# Nanobody variants against a DUF1311 domain-containing protein

The target is a DUF1311 domain-containing protein from Gammaproteobacteria, possibly a single domain of it. The site is mostly helical and mixes aromatic, aliphatic and charged side chains.

Target sequence: MQEQYQQRQADAARAEAERVGNSGPLYDHYEGCLNQSWERALEGGADALGAYQIGVQHCHYELELLCDYYGVSSCYQDAEASNRVLFRLLRENYAGKLVF

Starting nanobody (VHH): EVQLVESGGGLVQPGRSLTLSCAASGFLFSSATMGWYRQAPGKQRELVAAIRRGRTNYADSVKGRFTISRDNAKNSIYLQMNSLRPEDTALYYCALPVSLRILGKRLSEYYWGQGTQVTVSS

Here is the predicted structure of the unmutated complex.
């Protein structure tokens, strides 16, 4: 179920990127994956670094889709740089584990 | 590291035009929301124009005179300023707003360049 849902979401994001003629929908799909994965990891007790690493690893396929479409050799490096900016926000707000 | 470098400011007469440039690096440029802000002496910094992919937004005071654009190949945004007025005199900043909504909170931060001065005077 989760794999079929994720594949349908990925197919929809690719189709929308083709329709609008830019990588925006694929980036939104990747960012959504990161956000969901980071949120689940924080809720599960991970600290900011642990959540960050889990999300980056979990969302690798979505990054591949984005960078394949984007077609610029620096795409992975630029995405990593963007992720580090978001990690700074996570670290500054969730340095310790969350307790629910 | 995020770097934003503005250029193209100067002293011009009213009614003339200028083009500002902002060269960006250290993030995935084509997907980012970016904008131009300005601050006149003694005033608060205000949004001038923003661009998110193909959509643009302008302050009312500059609509029809200013145009923001983006060139992904050069990792740059531009501000074409036409029909300049003395009240457009300000330090102009390139900006990268970053936000993340997580666990019911919106986390946010702005990255700024050093600014480029625009002076419109007779």
């Amino acid at each position: 179920m989760q794999e079929q849902y994720q594949q349908r979401q990925a197919d929809a994001a690719r189709a929308e990127a083709e329709r609008v003629g830019n990588s925006g929908p694929l980036y939104d799909h990747y960012e959504g994956c990161l956000n969901q994965s980071w949120e689940r990891a924080l809720e599960g007790g991970a600290d900011a670094l642990g959540a960050y690493q889990i999300g980056v690893q979990h969302c690798h396929y979505e990054l591949e889709l984005l960078c394949d479409y984007y077609g610029v050799s620096s795409c992975y490096q630029d995405a990593e740089a963007s992720n580090r900016v978001l990690f700074r926000l996570l670290r500054e707000n969730y340095a310790g584990k969350l307790v629910f | 590291e995020v770097q934003l470098v503005e250029s193209g400011g100067g002293l011009v007469q009213p009614g003339r035009s200028l083009t500002l440039s902002c060269a960006a690096s250290g993030f995935l440029f084509s997907s980012a929301t970016m904008g131009w802000y300005r601050q006149a002496p003694g005033k608060q910094r205000e949004l001038v124009a923003a661009i998110r992919r193909g959509r643009t937004n302008y302050a009312d005071s500059v609509k029809g005179r200013f145009t923001i654009s983006r060139d992904n190949a050069k990792n740059s945004i531009y501000l074409q300023m036409n029909s300049l007025r003395p009240e457009d005199t300000a330090l102009y900043y390139c900006a990268l707003p970053v936000s993340l909504r997580i666990l019911g909170k919106r986390l946010s931060e702005y990255y700024w360049g050093q600014g480029t001065q625009v002076t419109v005077s007779s």

All structures and outcomes here are computed, and none is measured. Numbering is sequential along each chain and follows no antibody scheme.

In the starting model, the binder's CDR1 lies against target Y27, Y70, D78 and S82, and CDR2 reaches target G24 and D28. CDR3 covers target residues in the stretches N35–E43 and V85–Y94. Each trial changes the current lead, meaning the best binder so far, and is compared with it.

## 1. G26I, S99V, I102N and S108M

Together, G26I in CDR1 and S99V, I102N and S108M in CDR3 are predicted to destabilize the complex greatly and are dropped. Binder I102 rests against target W38, E39, L42, L90 and Y94, whereas the other three positions only graze the target. The variant cannot be placed reliably. A polar amide may suit this largely hydrophobic patch poorly, although the trial does not isolate I102N.

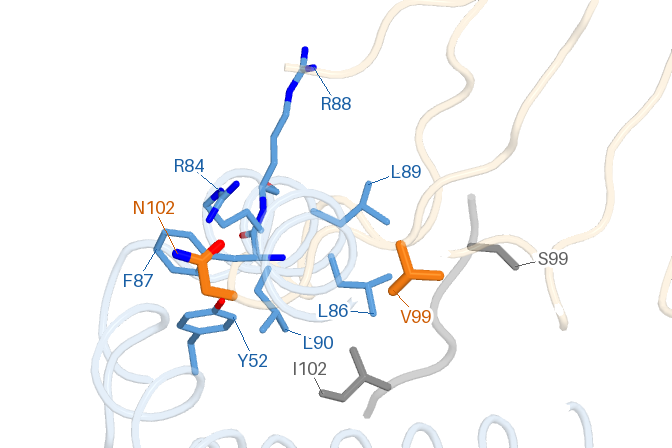
I102N and S99V overlaid on the earlier pose near target L86, L89 and L90, with old side chains gray, new ones orange and target residues blue. These views use one predicted model apiece and draw its polar contacts as dashes; a bond that most other predictions lack is treated as absent in the text.

## 2. R101V

R101V in CDR3 leaves predicted stability about the same, and the starting design remains the current lead. Arginine and valine both hydrogen-bond to target N35 through their backbone, which may explain why the side chain matters little. New packing elsewhere, including binder F27 against target S82, brings no clear benefit.

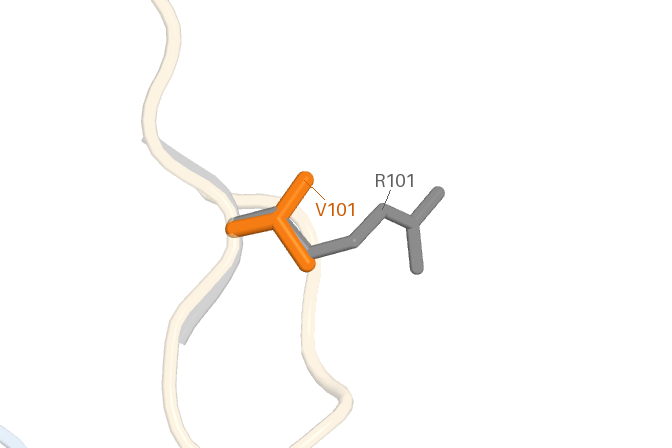
R101V, with no target residue near enough to be drawn.

## 3. L28I, S30Y, V98E and G104H

Combining L28I and S30Y in CDR1 with V98E and G104H in CDR3 gives a large predicted destabilization, and the set is discarded. In the current lead, binder L28 fits against target Y27, Y70 and D78, and S30 hydrogen-bonds to that same Y70. Binder V98 meets target V85, while G104 brushes target E39. The variant has no dependable pose. Altered branching at position 28 or a charge beside target V85 could each contribute.

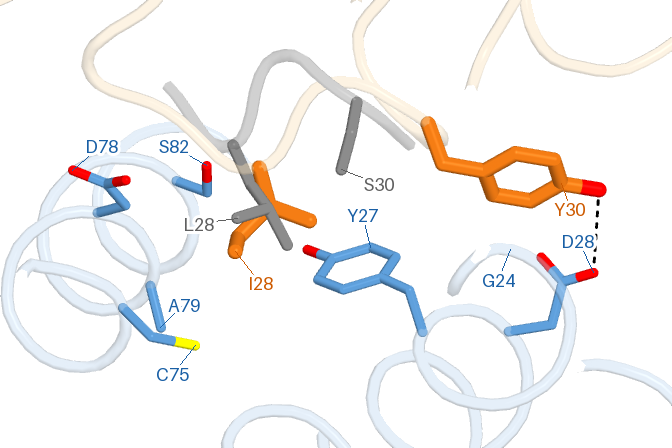
L28I and S30Y with target Y27, D78, A79 and S82.

## 4. S31I

S31I in CDR1 is predicted to stabilize the complex, and this variant becomes the current lead. Serine contacts target Y27, and isoleucine keeps that contact while also reaching target S23. The larger, nonpolar side chain probably covers more of the helix surface beside the aromatic ring.

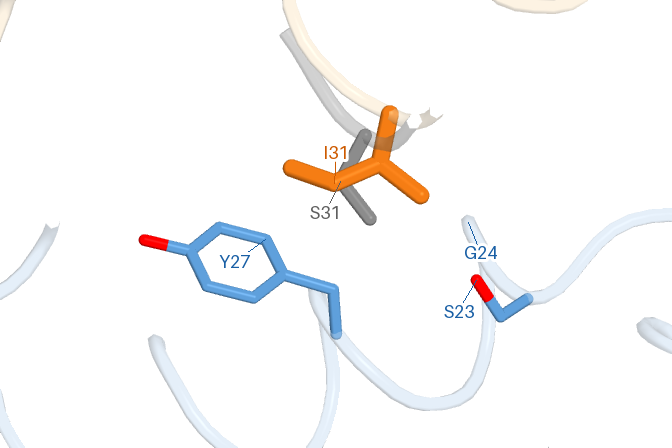
S31I with target S23, G24 and Y27.

## 5. G26W and L28K

The CDR1 pair G26W and L28K is predicted to destabilize the complex severely and is not kept. Binder G26 skims target A81, S82 and V85, while L28 nestles among target Y27, Y70, D78 and A79. No reliable pose emerges for the variant. Tryptophan may crowd the helix, and lysine may be hard to bury beside the tyrosines despite the nearby aspartate.

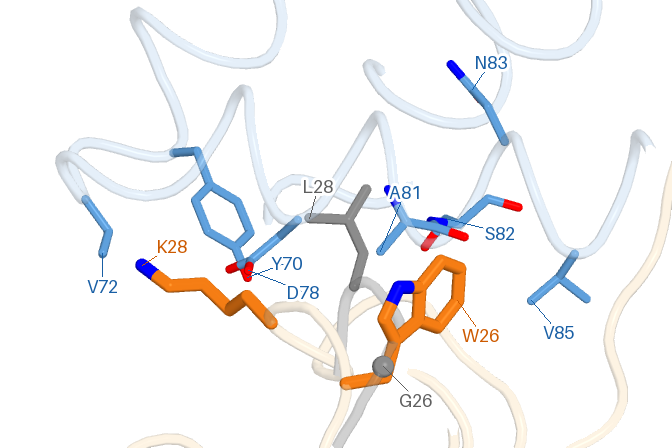
L28K and G26W overlaid on the earlier pose, with target Y70, D78, A81, S82 and V85.

## 6. V98K

V98K in CDR3 causes a large predicted destabilization, so valine stays. Binder V98 makes a nonpolar contact with target V85, and the lysine variant cannot be positioned with confidence. A long, charged side chain would probably lose water here without finding a compensating partner.

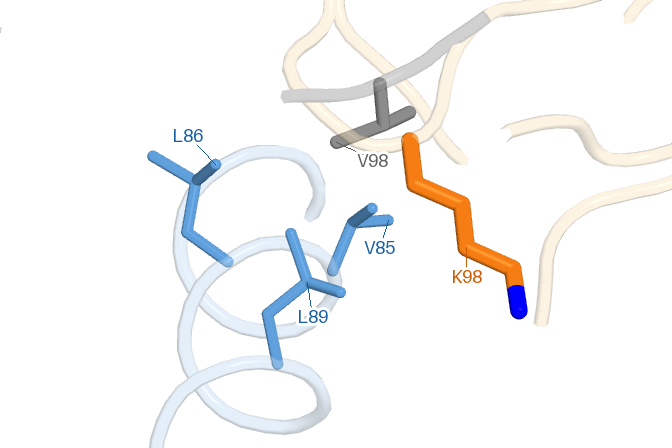
V98K overlaid on the earlier pose, with target V85, L86 and L89.

## 7. F27P and V98I

F27P in CDR1 with V98I in CDR3 is predicted to destabilize the complex strongly, and neither is retained. Proline sits against target D78 and S82, which phenylalanine only grazes, and isoleucine extends the contact with target V85 to L86. However, hydrogen bonds from the binder's L28 backbone to target S82 and from its S30 to target Y70 disappear. Proline may distort CDR1 enough to outweigh the added packing, but V98I could share the blame.

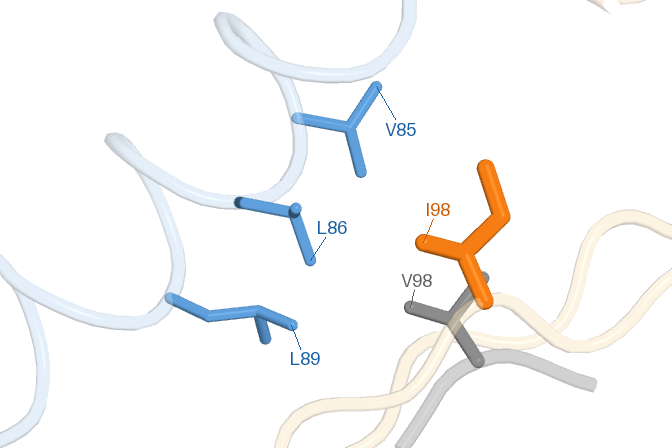
V98I with target V85, L86 and L89.

## 8. L28S and S99K

With L28S in CDR1 and S99K in CDR3, the complex is predicted to be much less stable, and the current lead stands. Binder L28 fills the space by target Y27, Y70, D78 and A79, whereas S99 lightly touches target E31, L86 and L89. The variant's placement is uncertain. Serine is plausibly too small and polar to replace leucine, though the effect of lysine cannot be separated.

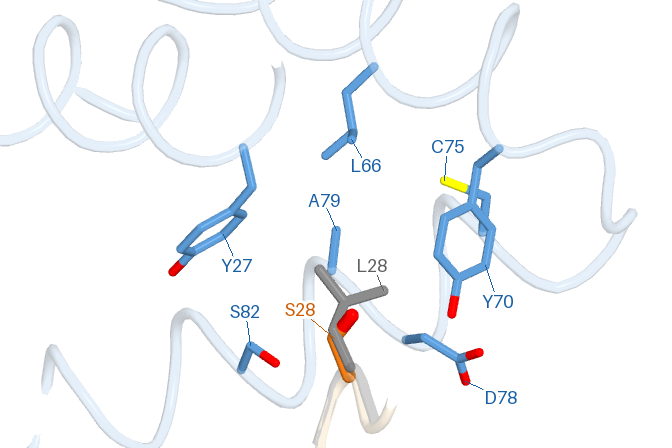
L28S overlaid on the earlier pose, with target Y27, Y70, D78 and A79.

## 9. R53Y, L103D, L107I and S108V

R53Y in CDR2, joined by L103D, L107I and S108V in CDR3, is predicted to destabilize the complex greatly, and all are dropped. Binder Y53 trades arginine's salt bridge with target D28 for a hydrogen bond. Binder D103 keeps the backbone hydrogen bond to target E39 but loses leucine's packing, including that against target L42, E43 and Y94. Binder I107 preserves contact with target L89 and N93, and V108 has no steady partner. The lost salt bridge and a carboxylate near the target's glutamates are both plausible costs.

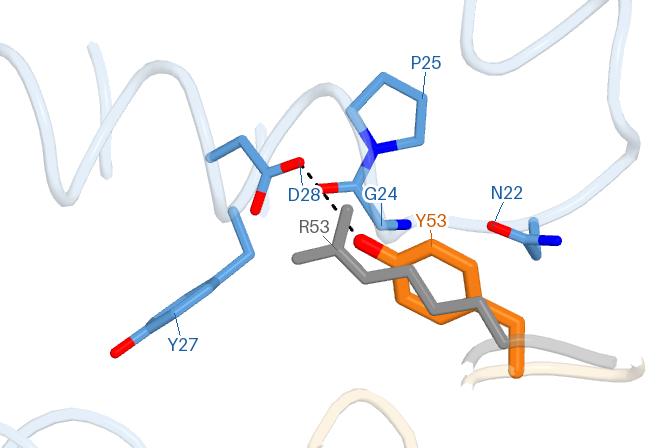
R53Y with target N22, G24 and D28.

## 10. G26Y

On its own, G26Y in CDR1 is predicted to destabilize the complex sharply, so glycine is kept. Tyrosine leans on target S82, which glycine only skims, but the backbone of binder L28 loses its hydrogen bond to that serine. Bulk here may displace the loop, which would also fit the trials containing G26I and G26W.

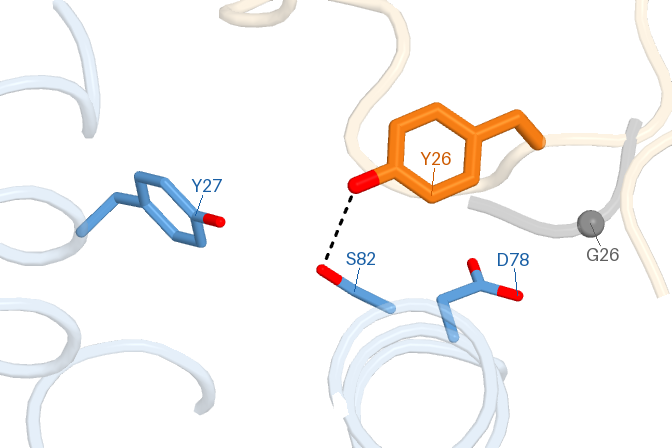
G26Y, with the old binder overlaid on the new pose near target Y27, D78 and S82.

## 11. S30H and Y111I

S30H in CDR1 and Y111I in CDR3 are together predicted to stabilize the complex, and both join S31I in the current lead. Like serine, histidine lies against target Y70, but it hydrogen-bonds through its backbone. Isoleucine keeps contact with target V85 and gives up tyrosine's hydrogen bond to target R88, while binder E109 gains packing against target L89. A closer fit may be responsible, but neither change can be credited alone.

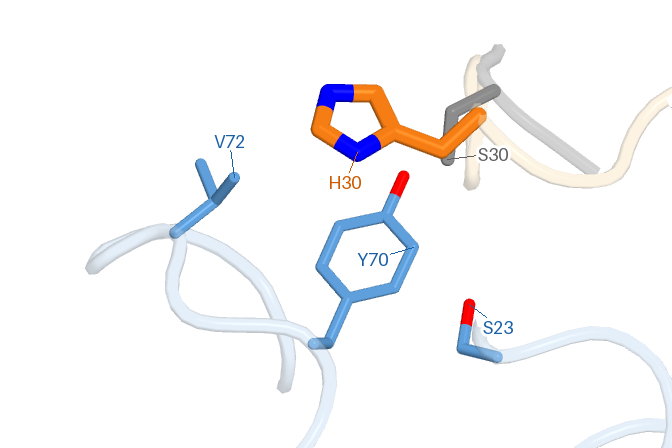
S30H with target S23, Y70 and V72.

## 12. R101V

In this new background, R101V has essentially no effect on predicted stability and is not adopted. Binder R101 now only brushes target N35, and valine grazes target N35 and E39. Neither side chain appears to contribute much to the interface.

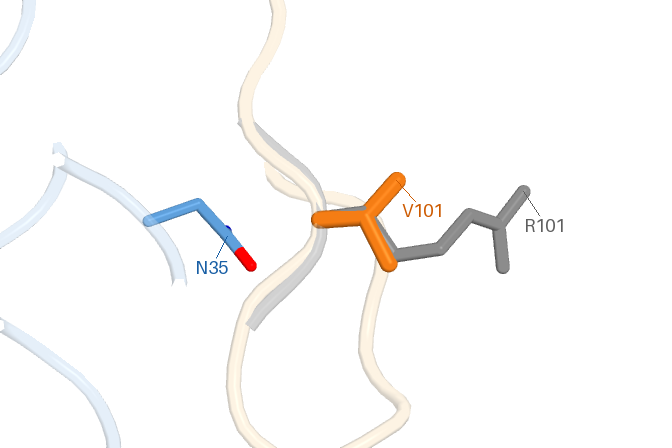
R101V with target N35.

## 13. L28T

L28T in CDR1 is predicted to destabilize the complex severely, and leucine stays. Binder L28 contacts target Y27, Y70, C75, D78 and A79, with a backbone hydrogen bond to target S82. The threonine variant yields no trustworthy pose. This single change suggests that the pocket favors leucine's reach and nonpolar shape, consistent with the earlier combinations that replace it.

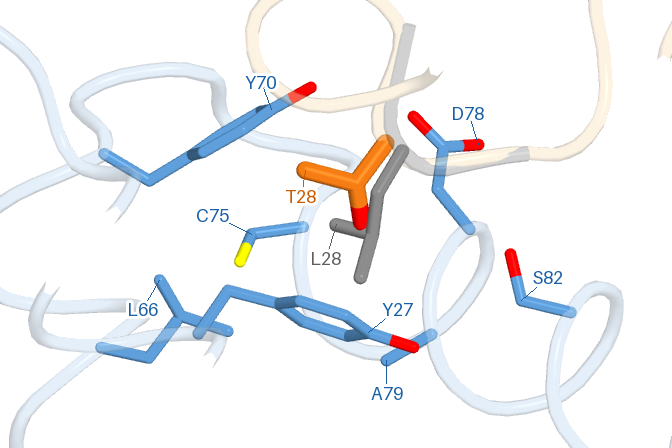
L28T overlaid on the earlier pose, with target Y27, Y70, C75, D78 and A79.

## 14. G54D, S99D, R101V and Y110T

G54D in CDR2, with S99D, R101V and Y110T in CDR3, is predicted to stabilize the complex, and all four enter the current lead. Binder positions 54 and 110 have no steady target contact before or after, and positions 99 and 101 remain marginal. Binder I102 gains packing against target N35 but loses it against L42, and binder I31 and E109 also shed some packing. These contacts do not explain the improvement.

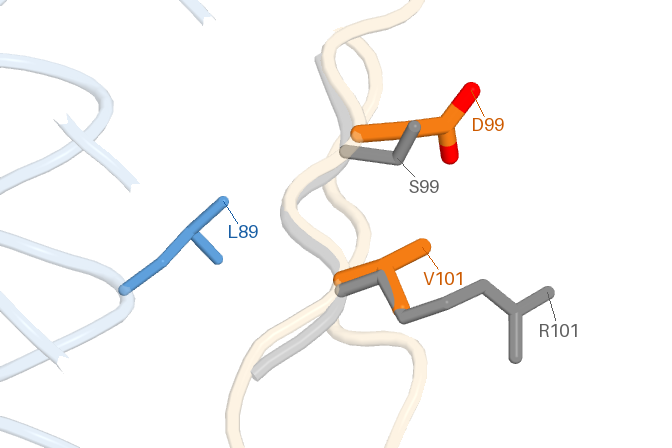
S99D and R101V with target L89.

## 15. F27G and L28A

F27G and L28A in CDR1 bring a large predicted destabilization and are discarded. Binder position 27 stays peripheral, while alanine loses leucine's pocket contacts and the backbone hydrogen bond to target S82. Binder F29 now meets target Y27, L66 and D78, but it and H30 lose their backbone hydrogen bonds to target Y70. The loop seems to rearrange around the vacancy without making up for it.

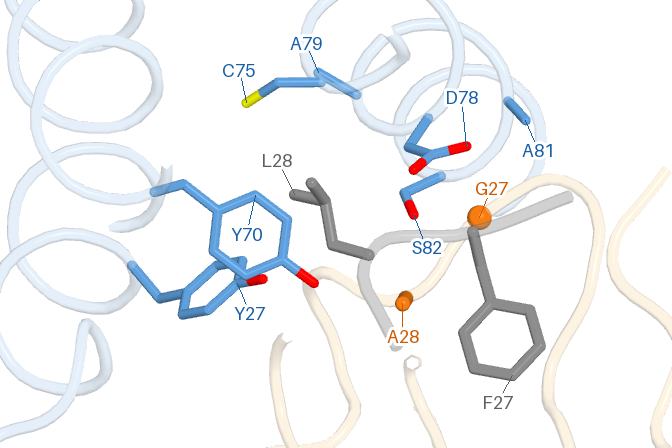
L28A and F27G with target Y27, Y70, D78 and S82.

## 16. I102H

I102H in CDR3 is predicted to destabilize the complex greatly, leaving the current lead in place. Binder I102 lies among target N35, W38, E39, L90 and Y94, with a backbone hydrogen bond to that tyrosine. The histidine variant cannot be placed reliably. Together with the trial containing I102N, this suggests that the patch prefers an aliphatic side chain to a polar one.

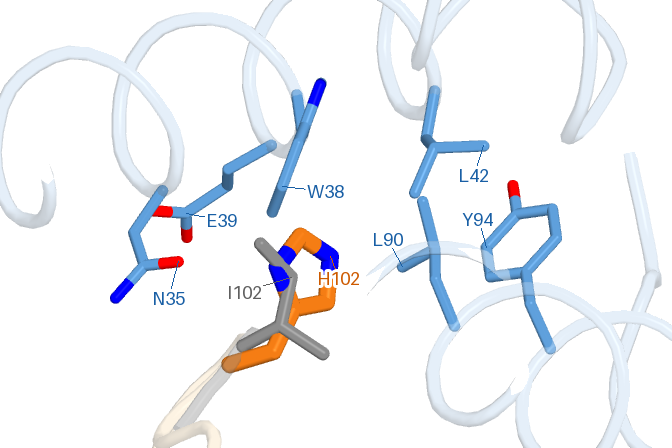
I102H with target N35, W38, E39, L42, L90 and Y94.

## Final design

The best design overall is the variant from trial 14: EVQLVESGGGLVQPGRSLTLSCAASGFLFHIATMGWYRQAPGKQRELVAAIRRDRTNYADSVKGRFTISRDNAKNSIYLQMNSLRPEDTALYYCALPVDLVILGKRLSETIWGQGTQVTVSS

It carries S30H, S31I, G54D, S99D, R101V, Y110T and Y111I. Together these are predicted to stabilize the complex greatly relative to the start, and the interface is modelled with confidence.

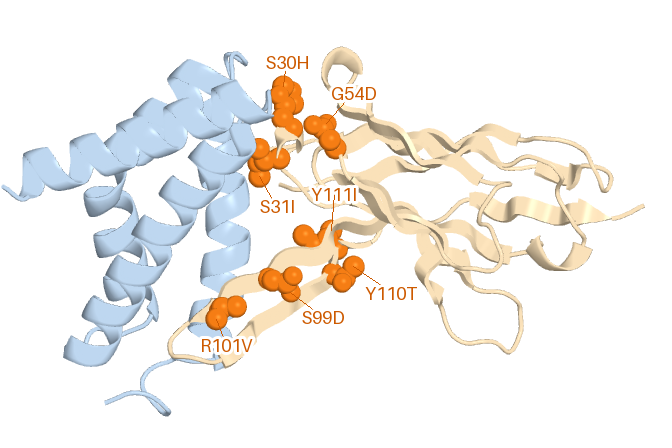
The final complex, with the target pale blue, the binder pale orange and side chains that differ from the start as orange spheres.

## What the predictions favor

The predictions favor two aliphatic anchors on the binder: leucine at 28, against target Y27, Y70, D78 and A79, and isoleucine at 102, against target W38, L90 and Y94. In CDR1 they also favor glycine at 26, isoleucine at 31 and a backbone that keeps its hydrogen bonds to target Y70 and S82. In CDR3, valine at 98 suits target V85.

Binder L100, L103, L107 and I111 extend the nonpolar surface, while its R53 and E109 form salt bridges with target D28 and R88, respectively. None of these positions is tested alone.

The predictions argue against polar or smaller replacements for the anchors, charge at 98 and bulk at 26. Proline or glycine at 27 and aspartate at 103 are also suspect, though only from combined changes. Added packing does not appear to pay when it costs CDR1 its hydrogen bonds.